The site on this target, a bacterial cyclic di-GMP phosphodiesterase (possibly just one domain of it), posed a problem of mixed chemistry. Its helices presented nonpolar and aromatic side chains alongside acidic ones, so a binder had to cover greasy surface while leaving charges solvated or paired. The structures described here were all predicted, and every verdict on binding was computed from them rather than measured.

Target sequence: MRKHPEIGYRIAMASPEFAPVAEYILAHHERWDGNGYPNRICGENIPLLARILALADAYDAMTQDRVYRKALPRDVVLNEIRQNSGTQFDPYITAAFLDVLENTNL

Starting binder, a 78-residue minibinder: ESKKEEFKKEINKGASELSPSERKQIIFLIAALSGVKAVSPDEIIEEIFKEGGFEEILRIAKIAIALLKKIRKEKKNQ

Predicted complex (target, then binder):
Amino acid sequence: MRKHPEIGYRIAMASPEFAPVAEYILAHHERWDGNGYPNRICGENIPLLARILALADAYDAMTQDRVYRKALPRDVVLNEIRQNSGTQFDPYITAAFLDVLENTNL
Amino acid sequence: ESKKEEFKKEINKGASELSPSERKQIIFLIAALSGVKAVSPDEIIEEIFKEGGFEEILRIAKIAIALLKKIRKEKKNQ
Repeated sequence: MRKHPEIGYRIAMASPEFAPVAEYILAHHERWDGNGYPNRICGENIPLLARILALADAYDAMTQDRVYRKALPRDVVLNEIRQNSGTQFDPYITAAFLDVLENTNL
Repeated sequence: ESKKEEFKKEINKGASELSPSERKQIIFLIAALSGVKAVSPDEIIEEIFKEGGFEEILRIAKIAIALLKKIRKEKKNQ
């Protein structure tokens, strides 16, 4: 129950201060390769923060213990991210993220 | 209360190159993606601390801020 992008979208649409970001909230379902939804936008047409949060959320989900699964080993997580670069994830953000991980302990 | 101030410090520390509006937008987006129930943008911080989801939100925010800083640094070097 922690991830309800529809709830965040509705809250953003109800607030003039955050209405401009409502499309970013919905855009995190879009894929870099254009095979996402709802608008099937691709590449840099997807808002930058949506692309960043898609990757950050995926990394957190893989590196934290779940009720039904222990956290994945670091090398498994990195390989999964690499395998989805250029398809699900922005390849430039992916490369930057891998550099960050090599130089920090995130 | 001390956890609330610590959360604000970590976000402000990592977001030193971001405008106040950008910081609010990042916090709101992370809360929305993390499933925190918030009834308005003005209540987002209070709801995060009521629901007890601040650790997850802080982890994701740190990742997002580190990525944004990295990307901005690369743009400056172009």

The binder met the target mainly through two helices. Helix 2 laid F28, L29 and L33 against a target surface that included F18, I25 and L53. Helix 4 set I63, L67 and I71 against a patch that included target I52, I93 and F97. Each mutant was made from the best design so far, called the reference, and compared with it.

## Mutant 1

All told, A64->G/K70->S was predicted to bind far more weakly. Binder A64 had grazed target I52, L53 and A56, while K70 had packed against target A96, D99 and V100 and formed a salt bridge with D99. No reliable pose emerged for the mutant. Serine cannot replace that charge pair, and glycine tends to destabilize helices, so either mutation could have been responsible.

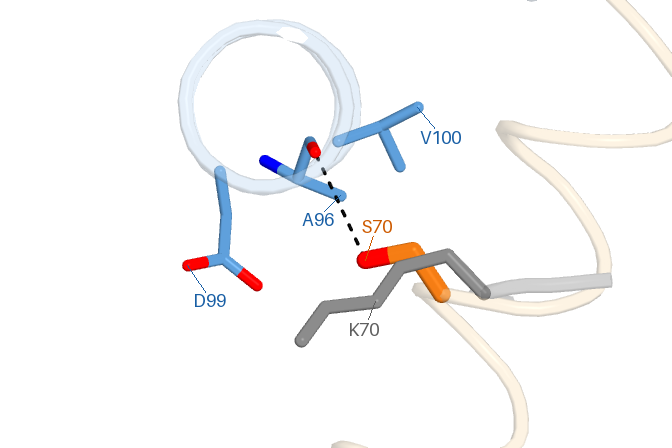
K70->S beside target A96, D99 and V100, with the old side chain gray, the new one orange and target residues blue. These views use one predicted model apiece and draw its polar contacts as dashes; the text follows the consensus of the predictions, so the two can differ.

## Mutant 2

Predicted binding after L33->R/L67->F/I71->V was far worse than the reference's. Binder L33 had rested on target H28 and L53, L67 on target I52, I93, A96 and F97, and I71 on target I52 and I93. The mutant could not be placed with confidence. A charge near nonpolar surface, an oversized ring and a shortened side chain were all plausible causes.

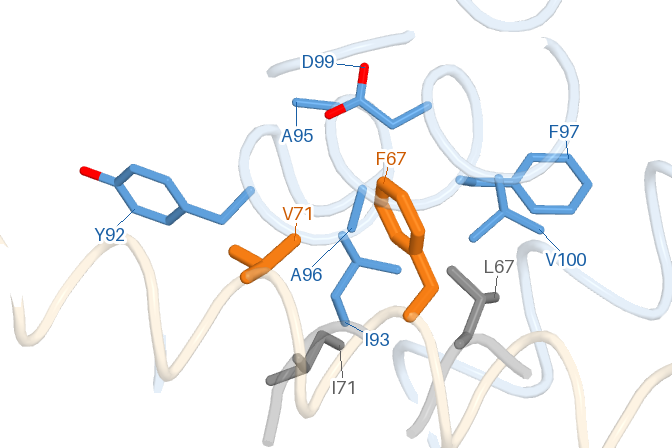
L67->F/I71->V, laid onto the earlier design's pose, near target I93, A96 and F97.

## Mutant 3

Against the target, K24->V/R59->L/A66->W performed far worse in the model. Binder K24 and R59 had formed salt bridges with target E17 and D60, respectively, and A66 had brushed target V100. The mutant's pose was uncertain, but both acids had been deprived of these positive partners, and tryptophan may have been too bulky.

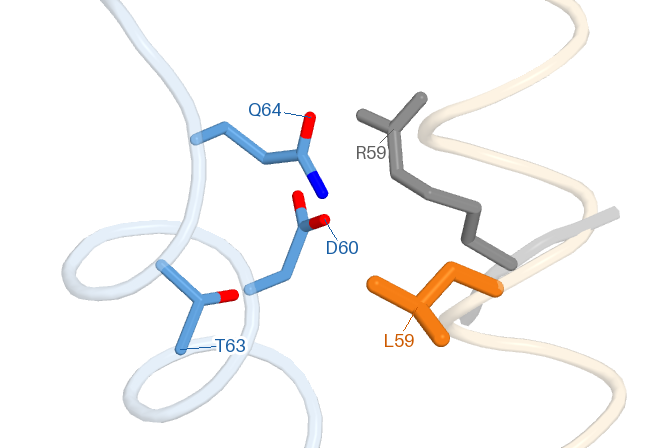
R59->L with target D60, T63 and Q64.

## Mutant 4

Given I63->F, the model expected diminished binding. The binder's isoleucine had fitted among target A56, Y59, F97 and L106, whereas phenylalanine yielded no dependable pose. Both are hydrophobic, so the likely difficulty was fitting a larger, rigid ring.

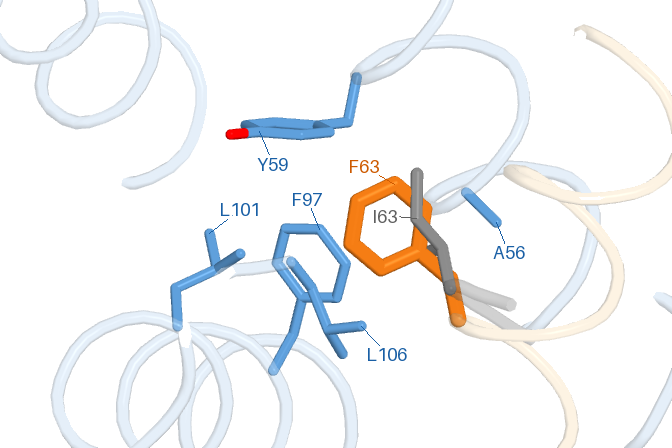
I63->F among target A56, Y59, F97 and L106.

## Mutant 5

With A64->E, the complex was predicted to be far less stable. The binder's alanine had lightly touched target I52, L53 and A56, and the mutant found no convincing placement. A carboxylate there would probably shed water without gaining a polar partner.

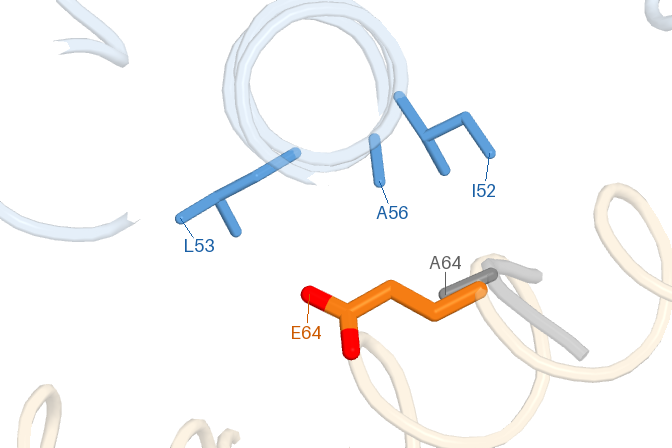
A64->E beside target I52, L53 and A56.

## Mutant 6

Overall, Q25->N/L29->K/E56->D was predicted to bind more weakly. Binder Q25 had lain against target F18 and V21, L29 against target I25, L49 and L53, and E56 near the like charge of target D60. The mutant's pose was unresolved. Lysine in leucine's nonpolar surroundings was a natural suspect, though it was not tested alone.

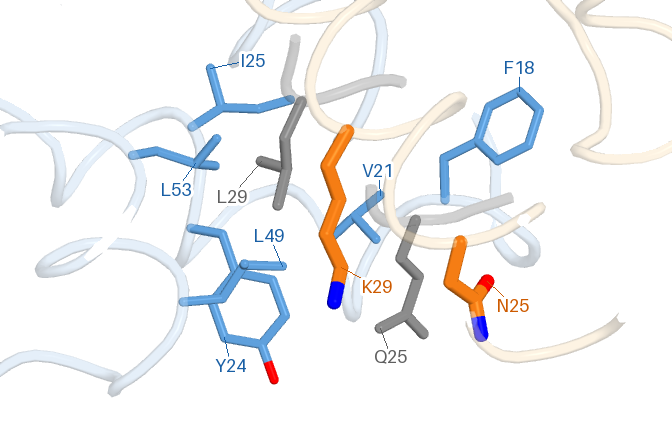
L29->K and Q25->N near target F18, V21, I25, L49 and L53.

## Mutant 7

Modelled binding after A38->K/E56->S/L68->A fell below the reference's. Binder A38 had skimmed target I11, and L68 had packed on target I52. No trustworthy pose was obtained. Serine removed the like charge near target D60, but any relief may have been outweighed by trimming the leucine or placing lysine near I11.

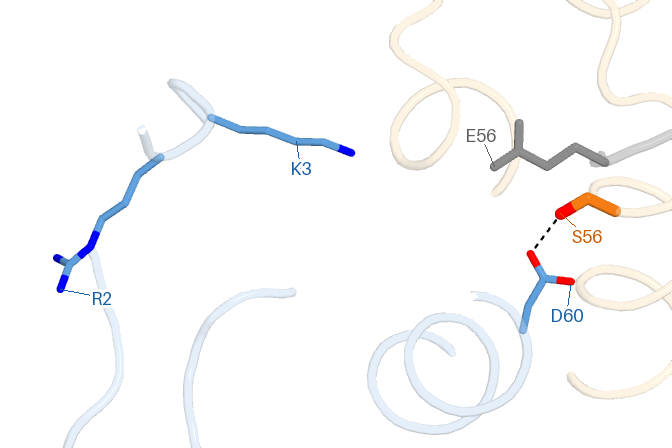
E56->S with target R2, K3 and D60.

## Mutant 8

V39->P/K69->A outperformed the reference in the prediction, and both mutations were carried forward. Neither binder position had made steady contact before; now P39 grazed target I11, while A69 stayed clear. Elsewhere, binder Q25 gained a hydrogen bond to the backbone of target E17, P41 reached target I11, and L33 exchanged target L53 for I25. Proline may have stiffened the loop, or alanine steadied helix 4.

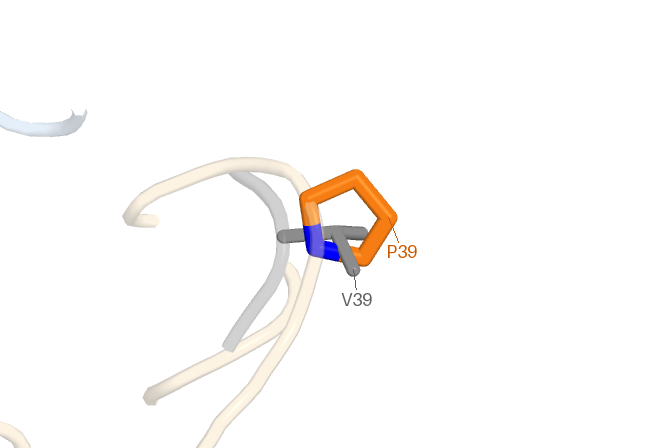
V39->P, with no target residue close enough to be drawn.

## Mutant 9

Given A32->S, expected binding was essentially unaltered, and the reference stood. The binder's alanine had just touched target H4, and serine made similarly faint contact with target G8 and I25. Little seemed to be at stake between these small side chains.

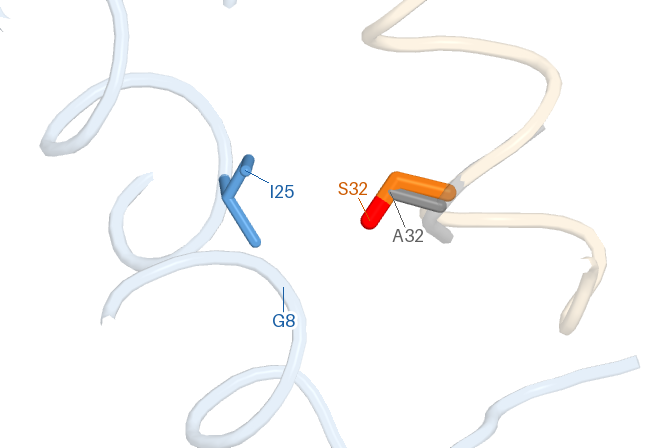
A32->S near target G8 and I25.

## Mutant 10

With F28->V/I30->Y/E74->D, the modelled complex was far less stable. Binder F28 had covered target A12, F18 and I25, whereas valine met F18 and V21. Binder I30 had packed on target L53, but tyrosine only brushed target D57. The shorter D74 lost E74's hydrogen bond to target Y92. Binder K24 and Q25 also lost their polar links to target E17, so the damage appeared widespread.

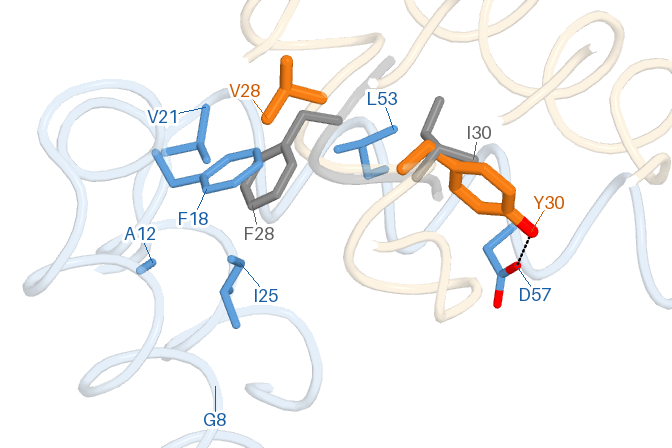
F28->V/I30->Y with target A12, F18, V21, I25, L53 and D57.

## Mutant 11

On balance, R59->K was predicted to bind more weakly. Binder lysine kept the salt bridge to target D60, but traded arginine's packing on target D60 and Q64 for packing on target Y59 and a hydrogen bond to target T63. Farther away, binder K24, F28 and P41 lost packing. Charge alone appeared insufficient, and arginine's broad, flat end group may have helped seat the binder.

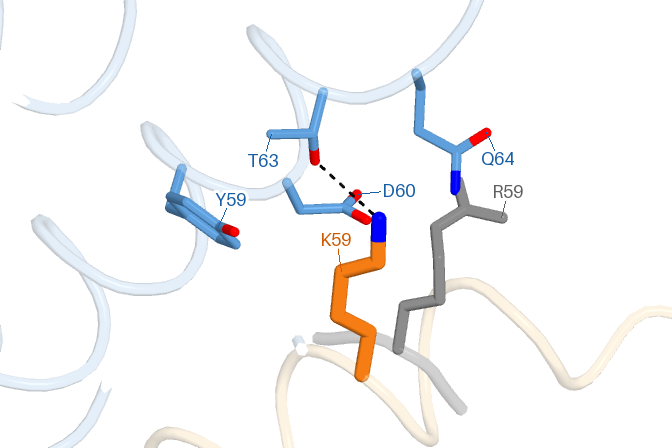
R59->K with target Y59, D60, T63 and Q64.

## Mutant 12

Computed binding after I63->T/L67->H/I71->F was far poorer than the reference's. These binder residues had covered the nonpolar patch running from target Y59 and F97 to I52, Y92 and I93, and the mutant had no credible pose. Added polarity at 63 and 67 probably suited that patch badly, although the ring at 71 could also have interfered.

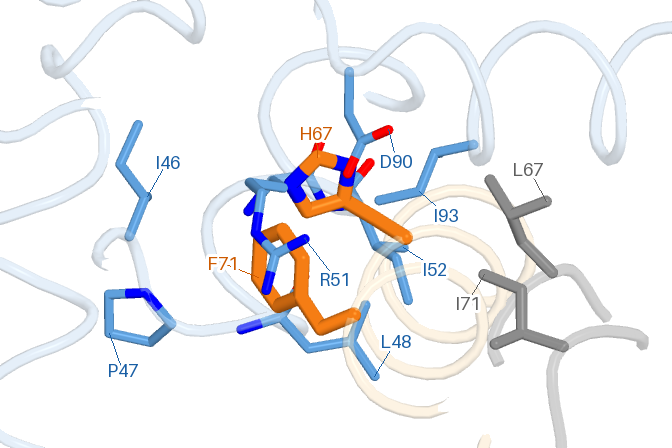
L67->H/I71->F, laid onto the earlier design's pose, near target L48, I52 and I93.

## Mutant 13

K73->E fared worse than the reference in the model. Neither side chain touched the target steadily, yet binder K24, F28 and I44 lost packing elsewhere. Local contacts did not explain this; the extra negative charge may have been unwelcome at a site bearing several acids.

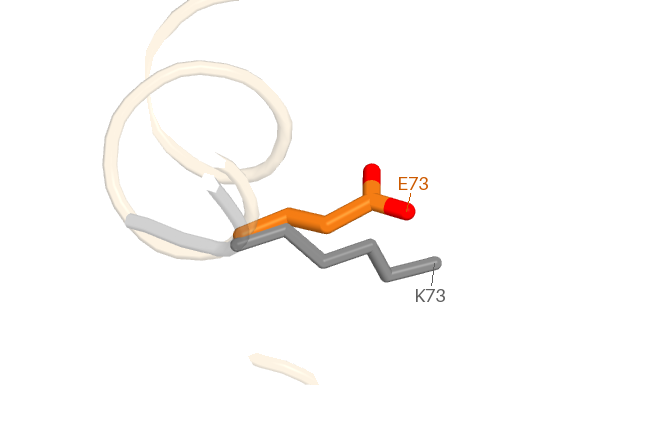
K73->E, with no target residue within drawing range.

## Mutant 14

Given K37->Y/I44->A/A64->M, the model expected improved binding, and all three mutations were kept. Binder Y37 packed on target I11 and F18, where lysine had made no steady contact, while A44 gave up isoleucine's contact with I11. Binder M64 turned alanine's light touch into packing on target I52 and L53.

Helix 2 adjusted too: binder F28 and A32 gained packing, while K24 and Q25 lost their polar links to target E17. New nonpolar contact plausibly outweighed those losses, though no single mutation could be credited.

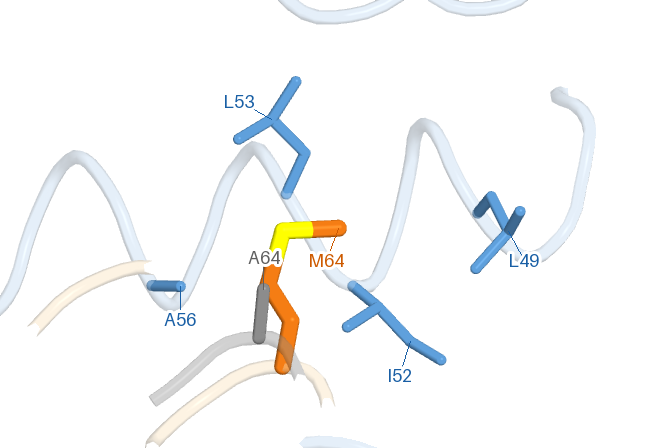
A64->M against target L49, I52, L53 and A56.

## Mutant 15

With A61->N, the complex was predicted to be far more stable, and this mutant became the reference. Neither alanine nor asparagine made steady contact with the target, so contacts offered no explanation. An indirect effect on the binder's conformation was possible.

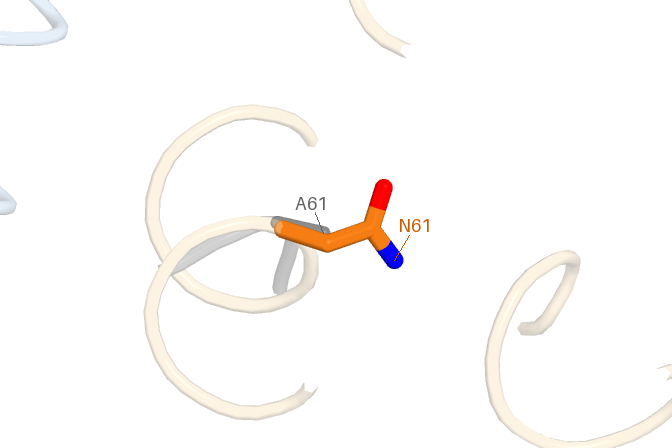
A61->N, with no target residue near enough to appear.

## Mutant 16

All told, A31->I was predicted to bind far more weakly. The binder's alanine had grazed target F18, and isoleucine packed against it. Binder L29, L33 and P41 also gained contacts, but Q25 lost target L49 and I63 lost target L106. The bulkier side chain may have pushed the binder into a poorer fit despite the added packing.

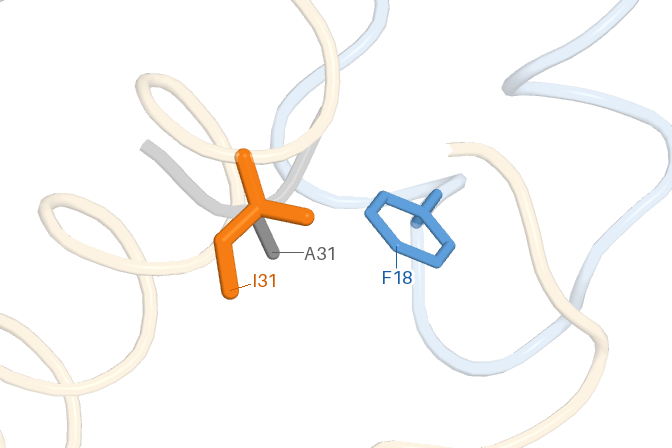
A31->I beside target F18.

## Mutant 17

Predicted binding after I63->V was about on par with the reference, which was retained. Binder valine kept target A56 and F97 but no longer reached Y59 or L106. Set beside the phenylalanine result, this suggested that the position tolerated slight shrinkage better than extra bulk.

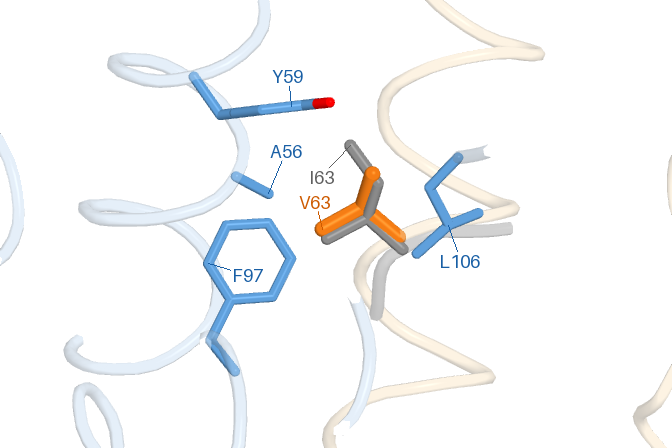
I63->V with target A56, Y59, F97 and L106.

## What the target asked of a binder

The best design overall was mutant 15, carrying K37->Y/V39->P/I44->A/A61->N/A64->M/K69->A. Its interface was modelled with confidence, and its predicted binding was far better than the starting binder's.

Final sequence: ESKKEEFKKEINKGASELSPSERKQIIFLIAALSGVYAPSPDEAIEEIFKEGGFEEILRINKIMIALLAKIRKEKKNQ

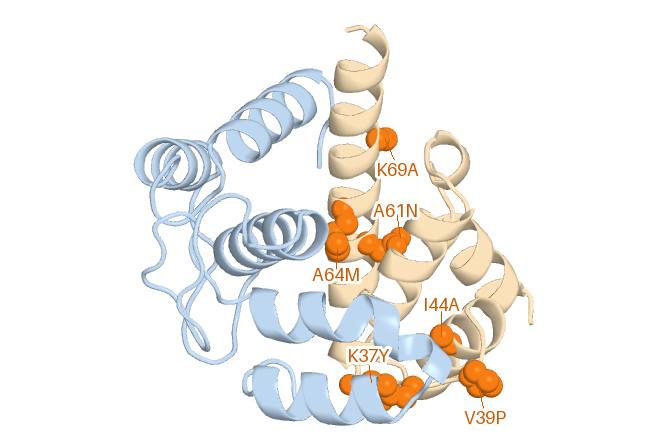
The final complex, with the target pale blue, the binder pale orange and side chains that differ from the start as orange spheres.

The predictions favored well-fitted nonpolar side chains on both main helices. On binder helix 4, that meant isoleucine or valine at 63, with M64, L67, L68 and I71 covering the surface around target I52 and F97. On helix 2, F28, L29 and L33 covered the surface around target F18, I25 and L53, helped by the loop's Y37. Except at 63, support for these particular residues came from contacts and combined mutations.

Among polar residues, the predictions preferred binder arginine to lysine at 59, opposite target D60, and the best design retained K70 opposite target D99. They also favored asparagine at binder position 61 and small residues at 31 and 32. They disfavored a ring at 63, extra bulk at 31, an acid at 64 beside the target's nonpolar surface, and a reversal of charge at 73.